The target was a DUF3577 domain-containing protein from Pseudomonadota. Its binding site combined a helix, the edge of a strand and an extended, largely nonpolar loop leading into a short helix near the C terminus.

Target sequence: MSESKFYDLHVTGLGYLNRVRLVKPRKGDEFLACSISALRGEWSADGSIKPDYTRFDVRVYGQEAIKAIEMLKPHGDEKRKIMIQFKLGDVYPEVFSYEKDTQYHKKGDTGVMIKGRLLKIAKAWVDGSPVMLPTLASDEEALAAAGGE

Starting minibinder, 79 residues: NKDEYTLKAIAKKEKNGWTYMTMQFNYKDGTYNIDVLARKNEDGELEFGFVASSSSKDVFKAIKAAMKDIKELVEKALQ

In silico complex, binder last:
């Protein structure tokens, strides 16, 4: 089994995870995909400045990221807010036309979606509470042993 | 330096192929809930994660240090 290599075009940030889904393309294998509404712009502690967002639509890449997303998906299905600290790779813009009117766009307007690969979730929160993402049993035993540090 | 704690499972339910558990974690002066989500994968390996009821880094670190005990309770719940 040969390992795929990608250039190091990476994006890291903080954003809301949604639209976790299994994609079944006409050609090729099924893959796990999700959307990330990444926070950008000026931040305010009291919420008086609303953040701007950059939306990503990404393929989940690698076993660790897949397991993390699979563990997080049930929380989203229960309508809880999921925030992640992410690392993306191989990002590129995709141009599309809006198929119908939305709150901010008219049918036929041009939109841009940033596509790529979700490589890693470093941290996650569900409704503001921190999450321990899934680990293998051997990793859990190593973490428990290191806990006596 | 290990801090003393107690841990026990207080609730369990199954939904959509996942086991949801609530564990009570007593640490220092506080009592915290841990919401655990767990399953066995196709290879029979335990996969689980949890959400702490506290945003305190000290409490979250203590819960992570209790991983062996948390795993044992999860294993009992999954049989």
């Amino acid at each position: 089994m040969s390992e795929s290599k990608f250039y190091d075009l990476h994006v890291t940030g903080l954003g809301y995870l949604n639209r976790v889904r299994l994609v079944k393309p006409r050609k090729g294998d099924e893959f796990l995909a999700c959307s990330i509404s990444a926070l950008r712009g000026e931040w305010s502690a009291d919420g008086s400045i609303k953040p701007d967002y950059t939306r990503f639509d990404v393929r989940v890449y690698g076993q660790e990221a897949i397991k993390a997303i699979e563990m997080l998906k049930p929380h989203g299905d229960e309508k809880r807010k999921i925030m992640i600290q992410f690392k993306l790779g191989d990002v590129y813009p995709e141009v599309f036309s809006y198929e119908k009117d939305t709150q901010y766009h008219k049918k036929g307007d041009t939109g841009v979606m940033i596509k790529g690969r979700l490589l890693k979730i470093a941290k996650a929160w569900v409704d503001g509470s921190p999450v321990m993402l899934p680990t293998l049993a051997s990793d859990e035993e190593a973490l428990a042993a290191a806990g006596g540090e | 330096n290990k801090d003393e704690y107690t841990l026990k499972a207080i609730a369990k339910k199954e939904k959509n192929g996942w086991t949801y558990m609530t564990m009570q974690f007593n640490y220092k002066d506080g009592t915290y809930n841990i919401d655990v989500l767990a399953r066995k994968n196709e290879d029979g390996e335990l996969e689980f994660g949890f959400v702490a009821s506290s945003s305190s880094k000290d409490v979250f670190k203590a819960i992570k240090a209790a991983m062996k005990d948390i795993k044992e309770l999860v294993e009992k719940a999954l049989q």

All complexes were computer predictions, and effects on binding were inferred from them rather than measured. Every change was made in the binder, on the best design up to that point, called the working design.

## Mutant 1

G49K, F60L and K71E were introduced together. G49, in binder strand 4, had grazed target M71 and M132. In the binder helix, F60 had packed against target P130, V131 and M132, and K71 had lightly touched target A137 and E140.

Relative to the starting design, the mutant was predicted to bind worse and was dropped. It could not be placed reliably on the target. Lysine may have crowded the space beside the methionines, or glutamate may have repelled target E140.

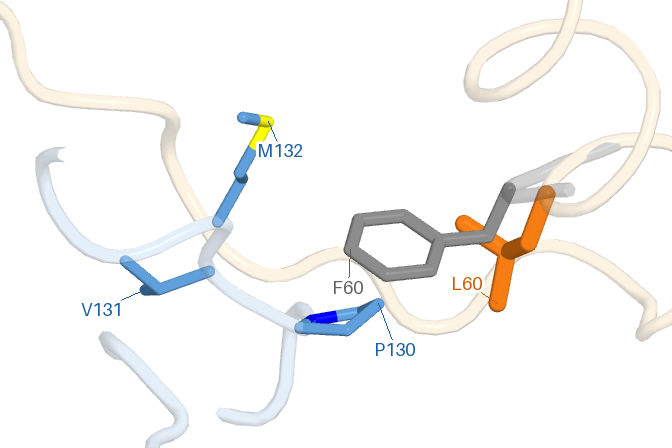
F60L superposed on the earlier pose near target P130, V131 and M132, with the old side chain gray, the new one orange and target residues blue. Here and below, any dashes link polar atoms that lie close in one sampled model; some don't hold up in repeat predictions, and the text doesn't count them.

## Mutant 2

K15R altered strand 1, and E45Q and L46I altered strand 4. The old residues had made only marginal contacts: K15 with target E78, E45 with target L136, and L46 with target T135 and A137.

Predicted engagement of the target intensified greatly, and this mutant became the working design. Q45 rested on target L136, I46 packed against target A137 and hydrogen-bonded to it through the backbone, and R15 had no steady partner. Elsewhere, binder W18 gained a hydrogen bond to target E70, while binder D35 and F48 met target H75 and L143, respectively. Isoleucine favors strand geometry and may have extended the backbone pairing, although no change was tested separately.

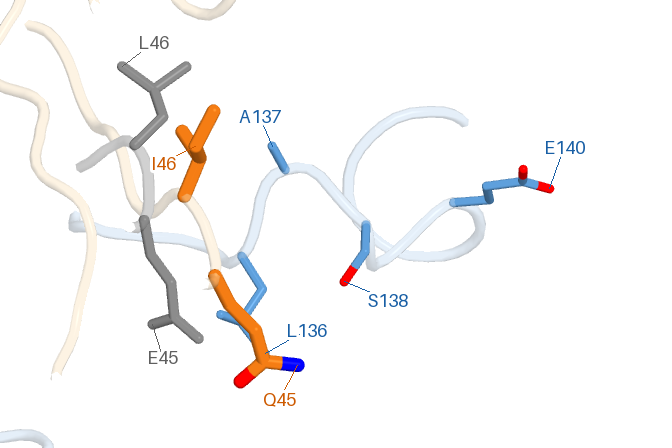
L46I and E45Q beside target L136, A137, S138 and E140.

## Mutant 3

E4D changed a loop residue with no lasting target contact, and L37M changed a strand 3 residue that had packed against target M71.

Introducing the pair raised the predicted affinity, and both were carried forward. D4 remained without a partner, whereas M37 reached target E70 as well as M71. The longer, more flexible methionine probably fitted the target helix better.

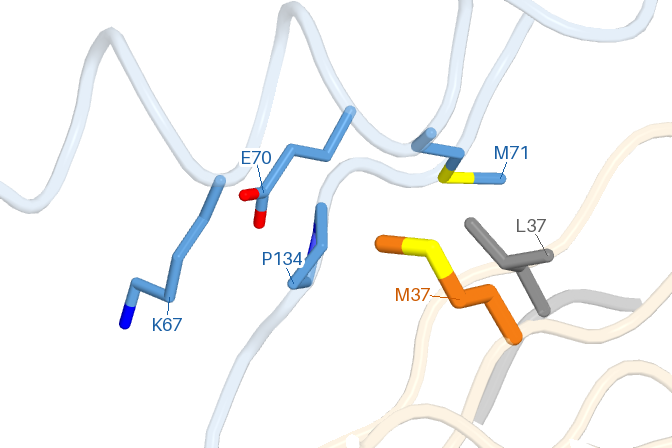
L37M with target K67, E70, M71 and P134.

## Mutant 4

This mutant combined V36I, A52S and S54A. V36, in strand 3, had no regular target contact. A52 in strand 4 and S54 in the following loop had each formed a backbone hydrogen bond to target S129.

The models suggested that it might well bind about as tightly as the working design, which was retained. I36 found no steady partner, and both bonds to target S129 persisted. Because they used the binder's main chain, either small side chain could presumably serve.

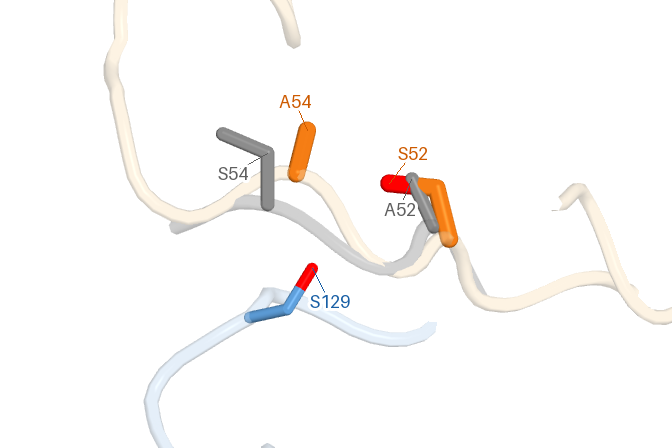
A52S and S54A next to target S129.

## Mutant 5

V51A was paired with F60Y. In the working design, V51 of strand 4 sat among target H75, V126, S129 and V131, and F60 lay against target P130 and G147.

The sequence containing them was predicted to bind far more loosely and was discarded. No dependable complex emerged. Alanine probably left the valine's niche underfilled, and the tyrosine hydroxyl may have suited its nonpolar surroundings poorly.

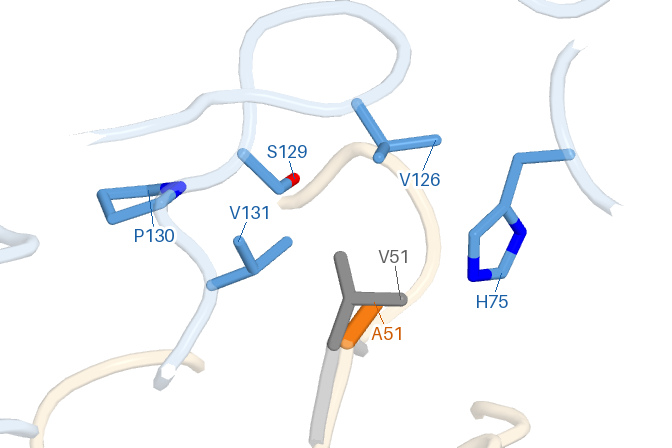
V51A among target H75, V126, S129, P130 and V131.

## Mutant 6

E47K, G49Y and F50L all fell in strand 4. E47 had formed a salt bridge with target K67 and touched target L136. G49 had skimmed target M71 and M132 to P134, and F50 had both packed against target M132 and paired with its backbone.

Compared with the working design, predicted binding was much worse, and the changes were rejected. The binder's placement became uncertain. Likely causes included a positive charge facing target K67 and a bulky ring where glycine had allowed close approach.

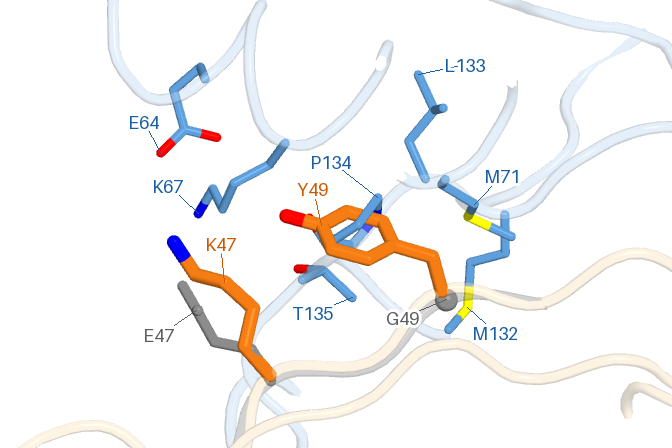
G49Y and E47K overlaid on the earlier pose, with target K67, M71 and M132 to T135.

## Mutant 7

K28D, D35E and F60D came next. K28 occupied a loop without stable target contacts. D35, in strand 3, had touched target H75 and formed a salt bridge with target R80, and F60 had covered target P130 and G147.

Modelled engagement waned sharply, so the working design stood. No trustworthy arrangement was found. Aspartate against proline would exchange nonpolar packing for a poorly solvated charge, and the longer glutamate may have disturbed the salt bridge.

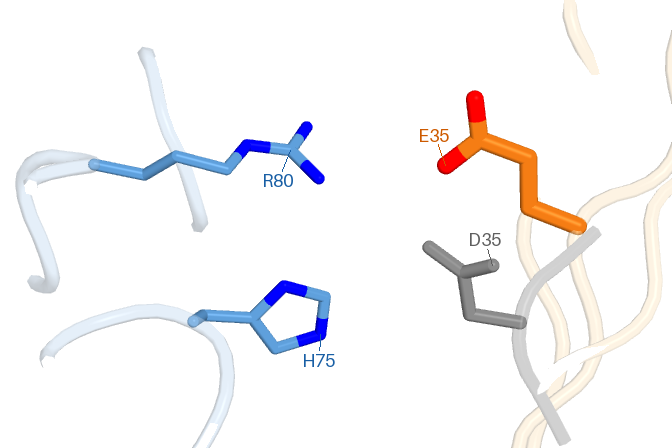
D35E near target H75 and R80.

## Mutant 8

I46Y, V51N and K57R were combined. I46 had held target A137 through backbone and packing contacts, V51 had filled the niche by target V126 and V131, and K57, in the helix, had brushed target E149.

These changes greatly lowered the expected affinity and were not kept. The prediction settled on no clear binding mode. Asparagine is polar and a weak strand former, so it plausibly suited position 51 badly, and tyrosine may have been too large at 46.

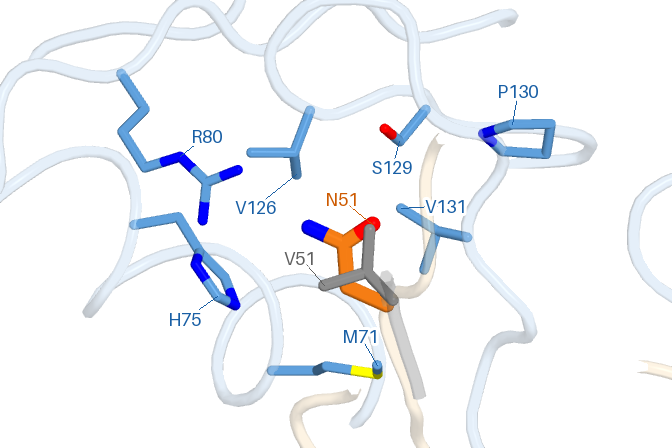
V51N mapped onto the earlier pose, with target H75, V126, S129 and V131.

## Mutant 9

This mutant carried G49Y, F60H and K71R. G49 had lain near target M71 and M132 to P134, and F60 against target P130 and G147. K71 had packed on target A137, hydrogen-bonded to its backbone and formed a salt bridge with target E140.

It was judged computationally to bind far less tightly than the working design and was set aside. Its position on the target was unresolved. As in mutant 6, tyrosine at 49 may have held the strand away, though the other changes could also have contributed.

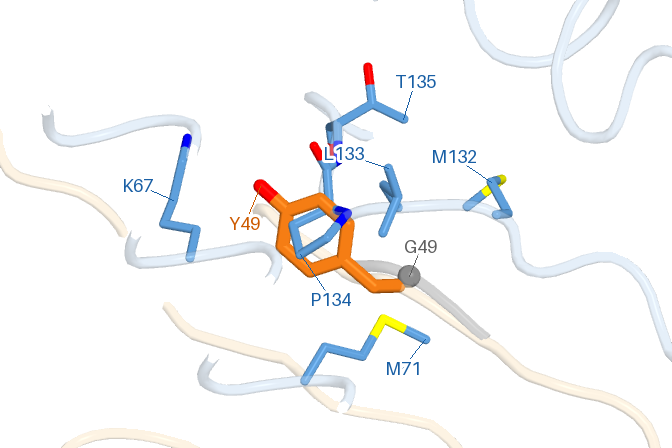
G49Y placed on the earlier pose beside target M71 and M132 to T135.

## Mutant 10

S55D, K57R and K71R were applied together. Loop residue S55 had rested on target G128, K57 had just reached target E149, and K71 had engaged target A137 and E140.

The resulting sequence bound more loosely in the models and was not adopted. D55 only grazed target G128 to P130, and R57 had no steady contact. R71 kept the packing and salt bridge but lost the hydrogen bond to target A137, and binder K64 lost its bond to the target A144 backbone. Preserving charge at 71 apparently did not preserve lysine's geometry.

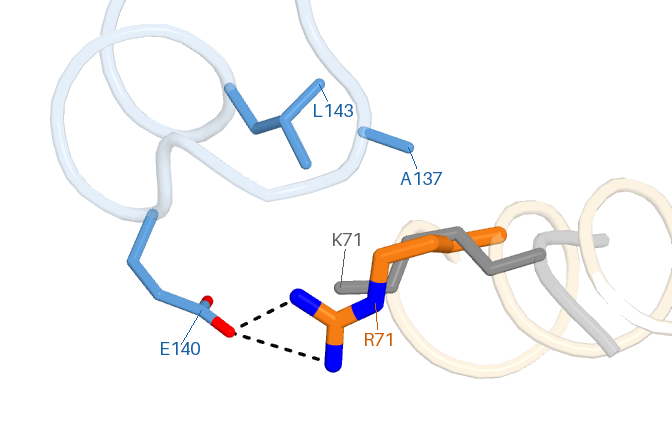
K71R with target A137, E140 and L143.

## Mutant 11

Q45E, E47A and A52V altered strand 4. Q45 and E47 had both touched target L136, E47 had paired with target K67, and A52 had made a backbone bond to target S129.

Against the working design, the mutant was predicted to bind much worse and was abandoned. No credible complex was obtained. Alanine could not maintain the salt bridge, and branched valine may have been cramped at 52. Q45E restored a starting residue, making it an unlikely sole cause.

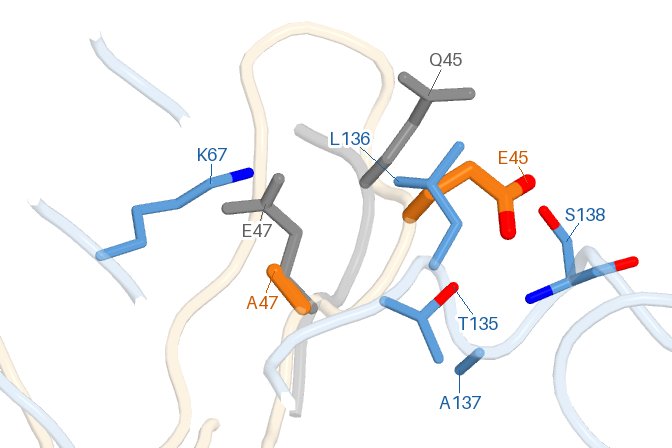
E47A and Q45E superposed on the earlier pose, with target K67 and T135 to S138.

## Mutant 12

N41Q accompanied F60K. N41, in strand 3, had made slight contact with target L136, while F60 had packed against target P130 and G147.

Computed engagement fell steeply, and neither change was retained. The binder could not be positioned with confidence. Since N41Q was conservative and peripheral, a charge at the nonpolar position 60 was the likelier cause.

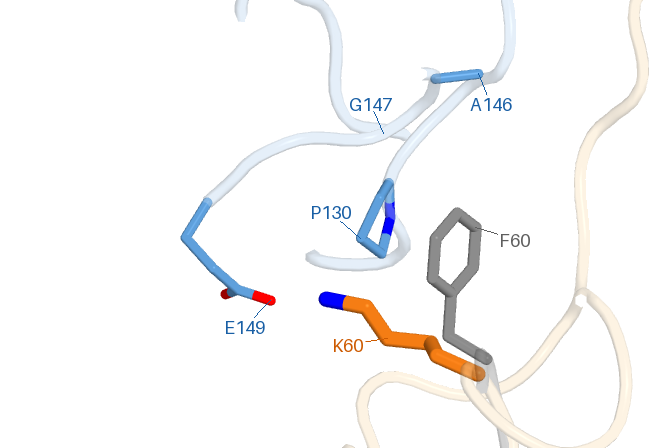
F60K overlaid on the earlier pose near target P130, A146, G147 and E149.

## Mutant 13

A52S and S54A were combined with F60L. A52 and S54 had bonded to target S129 through their backbones, and F60 had contacted target P130 and G147.

Introducing the three raised the predicted affinity, giving a new working design. The bonds to target S129 remained, L60 packed only against target P130, and binder W18 lost contact with target P134. The contacts did not explain the gain. Because A52S and S54A had been neutral alongside V36I, leucine was the likeliest contributor. This also suggested that mutant 1 had suffered from its other changes or its different background.

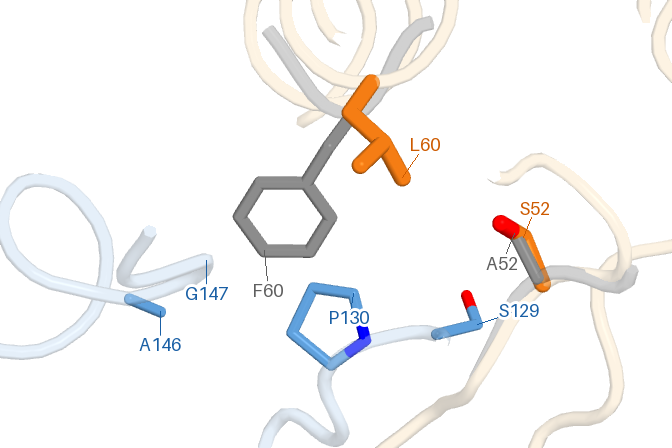
F60L and A52S with target S129, P130, A146 and G147.

## Mutant 14

D35S, Q45W and V51T were made together. D35 had engaged target H75 and R80, Q45 had lain on target L136, and V51 had nestled among target H75, V126, S129 and V131.

The mutant was expected to bind far less tightly than the working design, which stayed in place. Its docking was unreliable. Serine removed the charge facing target R80, tryptophan added bulk, and threonine, though shaped like valine, brought a hydroxyl into a largely nonpolar niche. Any of these could have mattered.

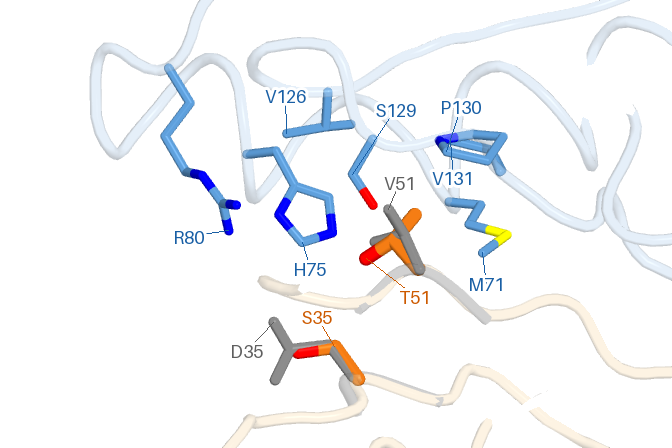
V51T and D35S set on the earlier pose, with target H75, R80, V126 and V131.

## Mutant 15

This mutant contained R15L, Y20S and G49A. R15 had sat near the like-charged target K73. Y20, in strand 2, had grazed target E70 and P74, and G49 had skirted target M71 and M132 to P134.

The sequence was modelled as binding much more loosely and was discarded. No convincing interface formed, despite removal of a potential repulsion. Even a methyl group may have been too much at 49, or losing Y20 may have weakened the binder's own sheet.

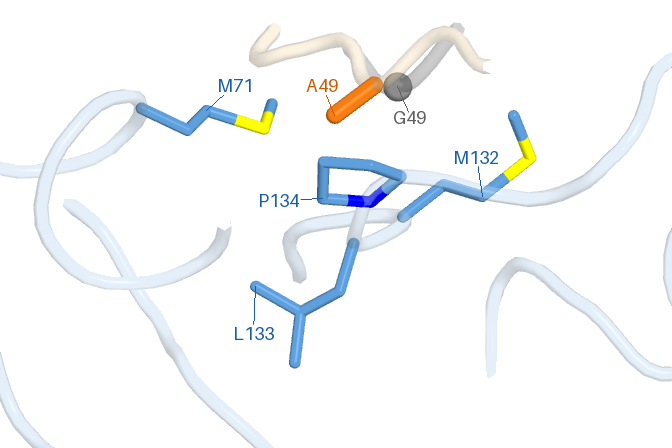
G49A mapped onto the earlier pose beside target M71, M132, L133 and P134.

## Mutant 16

I46F and F50V were joined by K71R. I46 and F50 had made packing and backbone contacts with target A137 and M132, respectively, and K71 had engaged target A137 and E140.

Relative to the working design, predicted binding was far worse, and the mutant was dropped. The complex was poorly defined. As with tyrosine, a ring may not have fitted at 46, while valine, like leucine, may have supplied too little surface at 50.

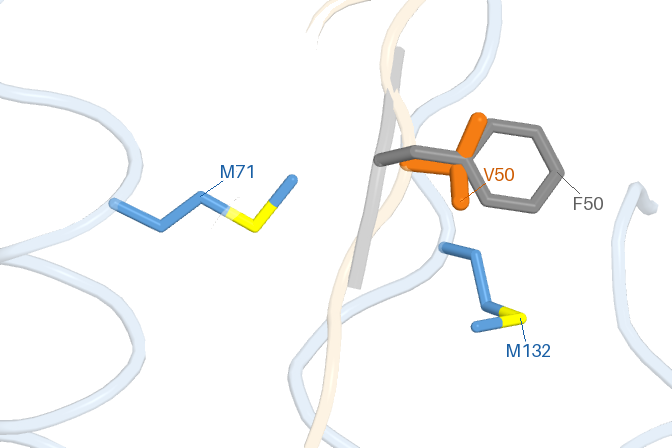
F50V superposed on the earlier pose near target M71 and M132.

## Mutant 17

E47S and S52F changed strand 4. E47 had contacted target K67 and L136, and S52 had formed a backbone bond to target S129.

Predicted engagement weakened greatly, leaving the working design unchanged. No secure placement was found. Serine gave up the salt bridge, as had every replacement of E47, and phenylalanine may have obstructed the backbone approach at 52.

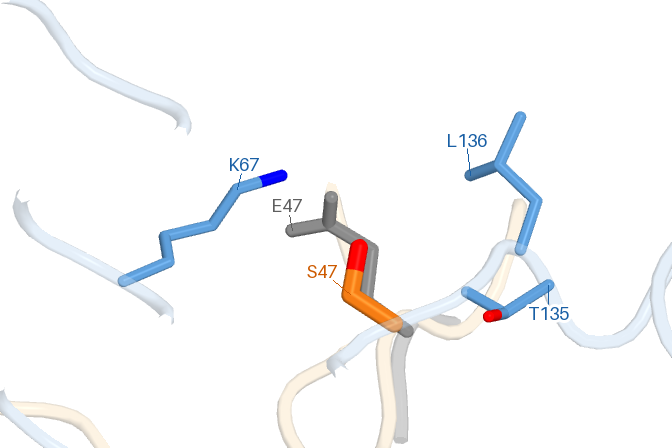
E47S overlaid on the earlier pose, with target K67, T135 and L136.

## Mutant 18

K12F, I46L and K64A were combined. K12, in strand 1, had no consistent target contact. I46 had paired with target A137, and helix residue K64 had hydrogen-bonded to the backbone of target A144 and A146.

Introducing them lowered the predicted affinity substantially, and they were rejected. F12 found no partner, L46 merely grazed target T135 and L136, and A64 brushed target L143 and A146. Binder K71 lost its bond to target A137, and binder M67 left target M132. New contacts from binder W18 to target P134 and binder E47 to target T135 did not compensate. Restoring leucine at 46 and removing the lysine amine probably loosened the hold on the target's C-terminal segment.

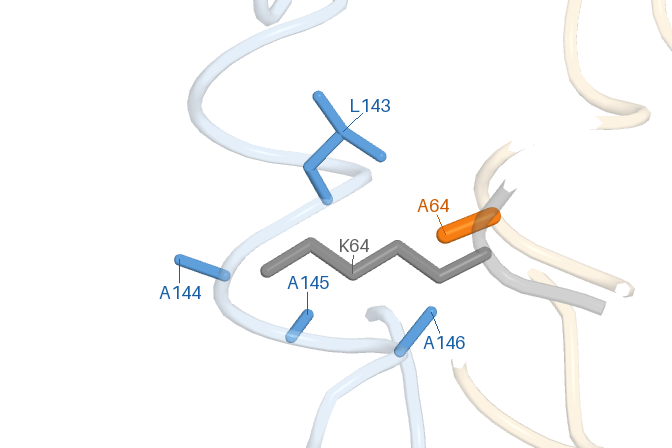
K64A beside target L143, A144, A145 and A146.

## Final design

Mutant 13 was best overall, with a confidently modelled interface and much stronger predicted binding than the start. It carried E4D, K15R, L37M, E45Q, L46I, A52S, S54A and F60L.

Final sequence: NKDDYTLKAIAKKERNGWTYMTMQFNYKDGTYNIDVMARKNEDGQIEFGFVSSASSKDVLKAIKAAMKDIKELVEKALQ

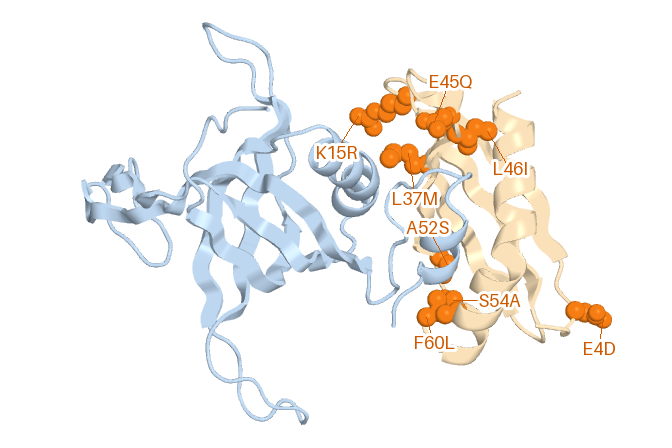
The final complex, with the target pale blue, the binder pale orange and side chains differing from the start as orange spheres.

Because changes always came in groups, individual preferences remained inferences. The predictions favored a binder strand running along target S129 to A137, with backbone bonds from binder positions 46, 48, 50, 52 and 54. Along it, they favored isoleucine at 46, phenylalanine at 48 and 50, glycine at 49, valine at 51 and alanine or serine at 52 and 54. Nonpolar side chains suited the flanks, with binder M37 against target E70 and M71, and binder L60 against target P130.

Around this core, the predictions favored acidic binder D35 and E47 opposite target R80 and K67, binder K71 reaching target A137 and E140, and binder K64 reaching the backbone of target A144 and A146. They argued against any side chain at binder position 49, rings at 46, smaller residues at 50, smaller or polar ones at 51, bulk at 52, polar or charged groups at 60, and loss of the salt bridges.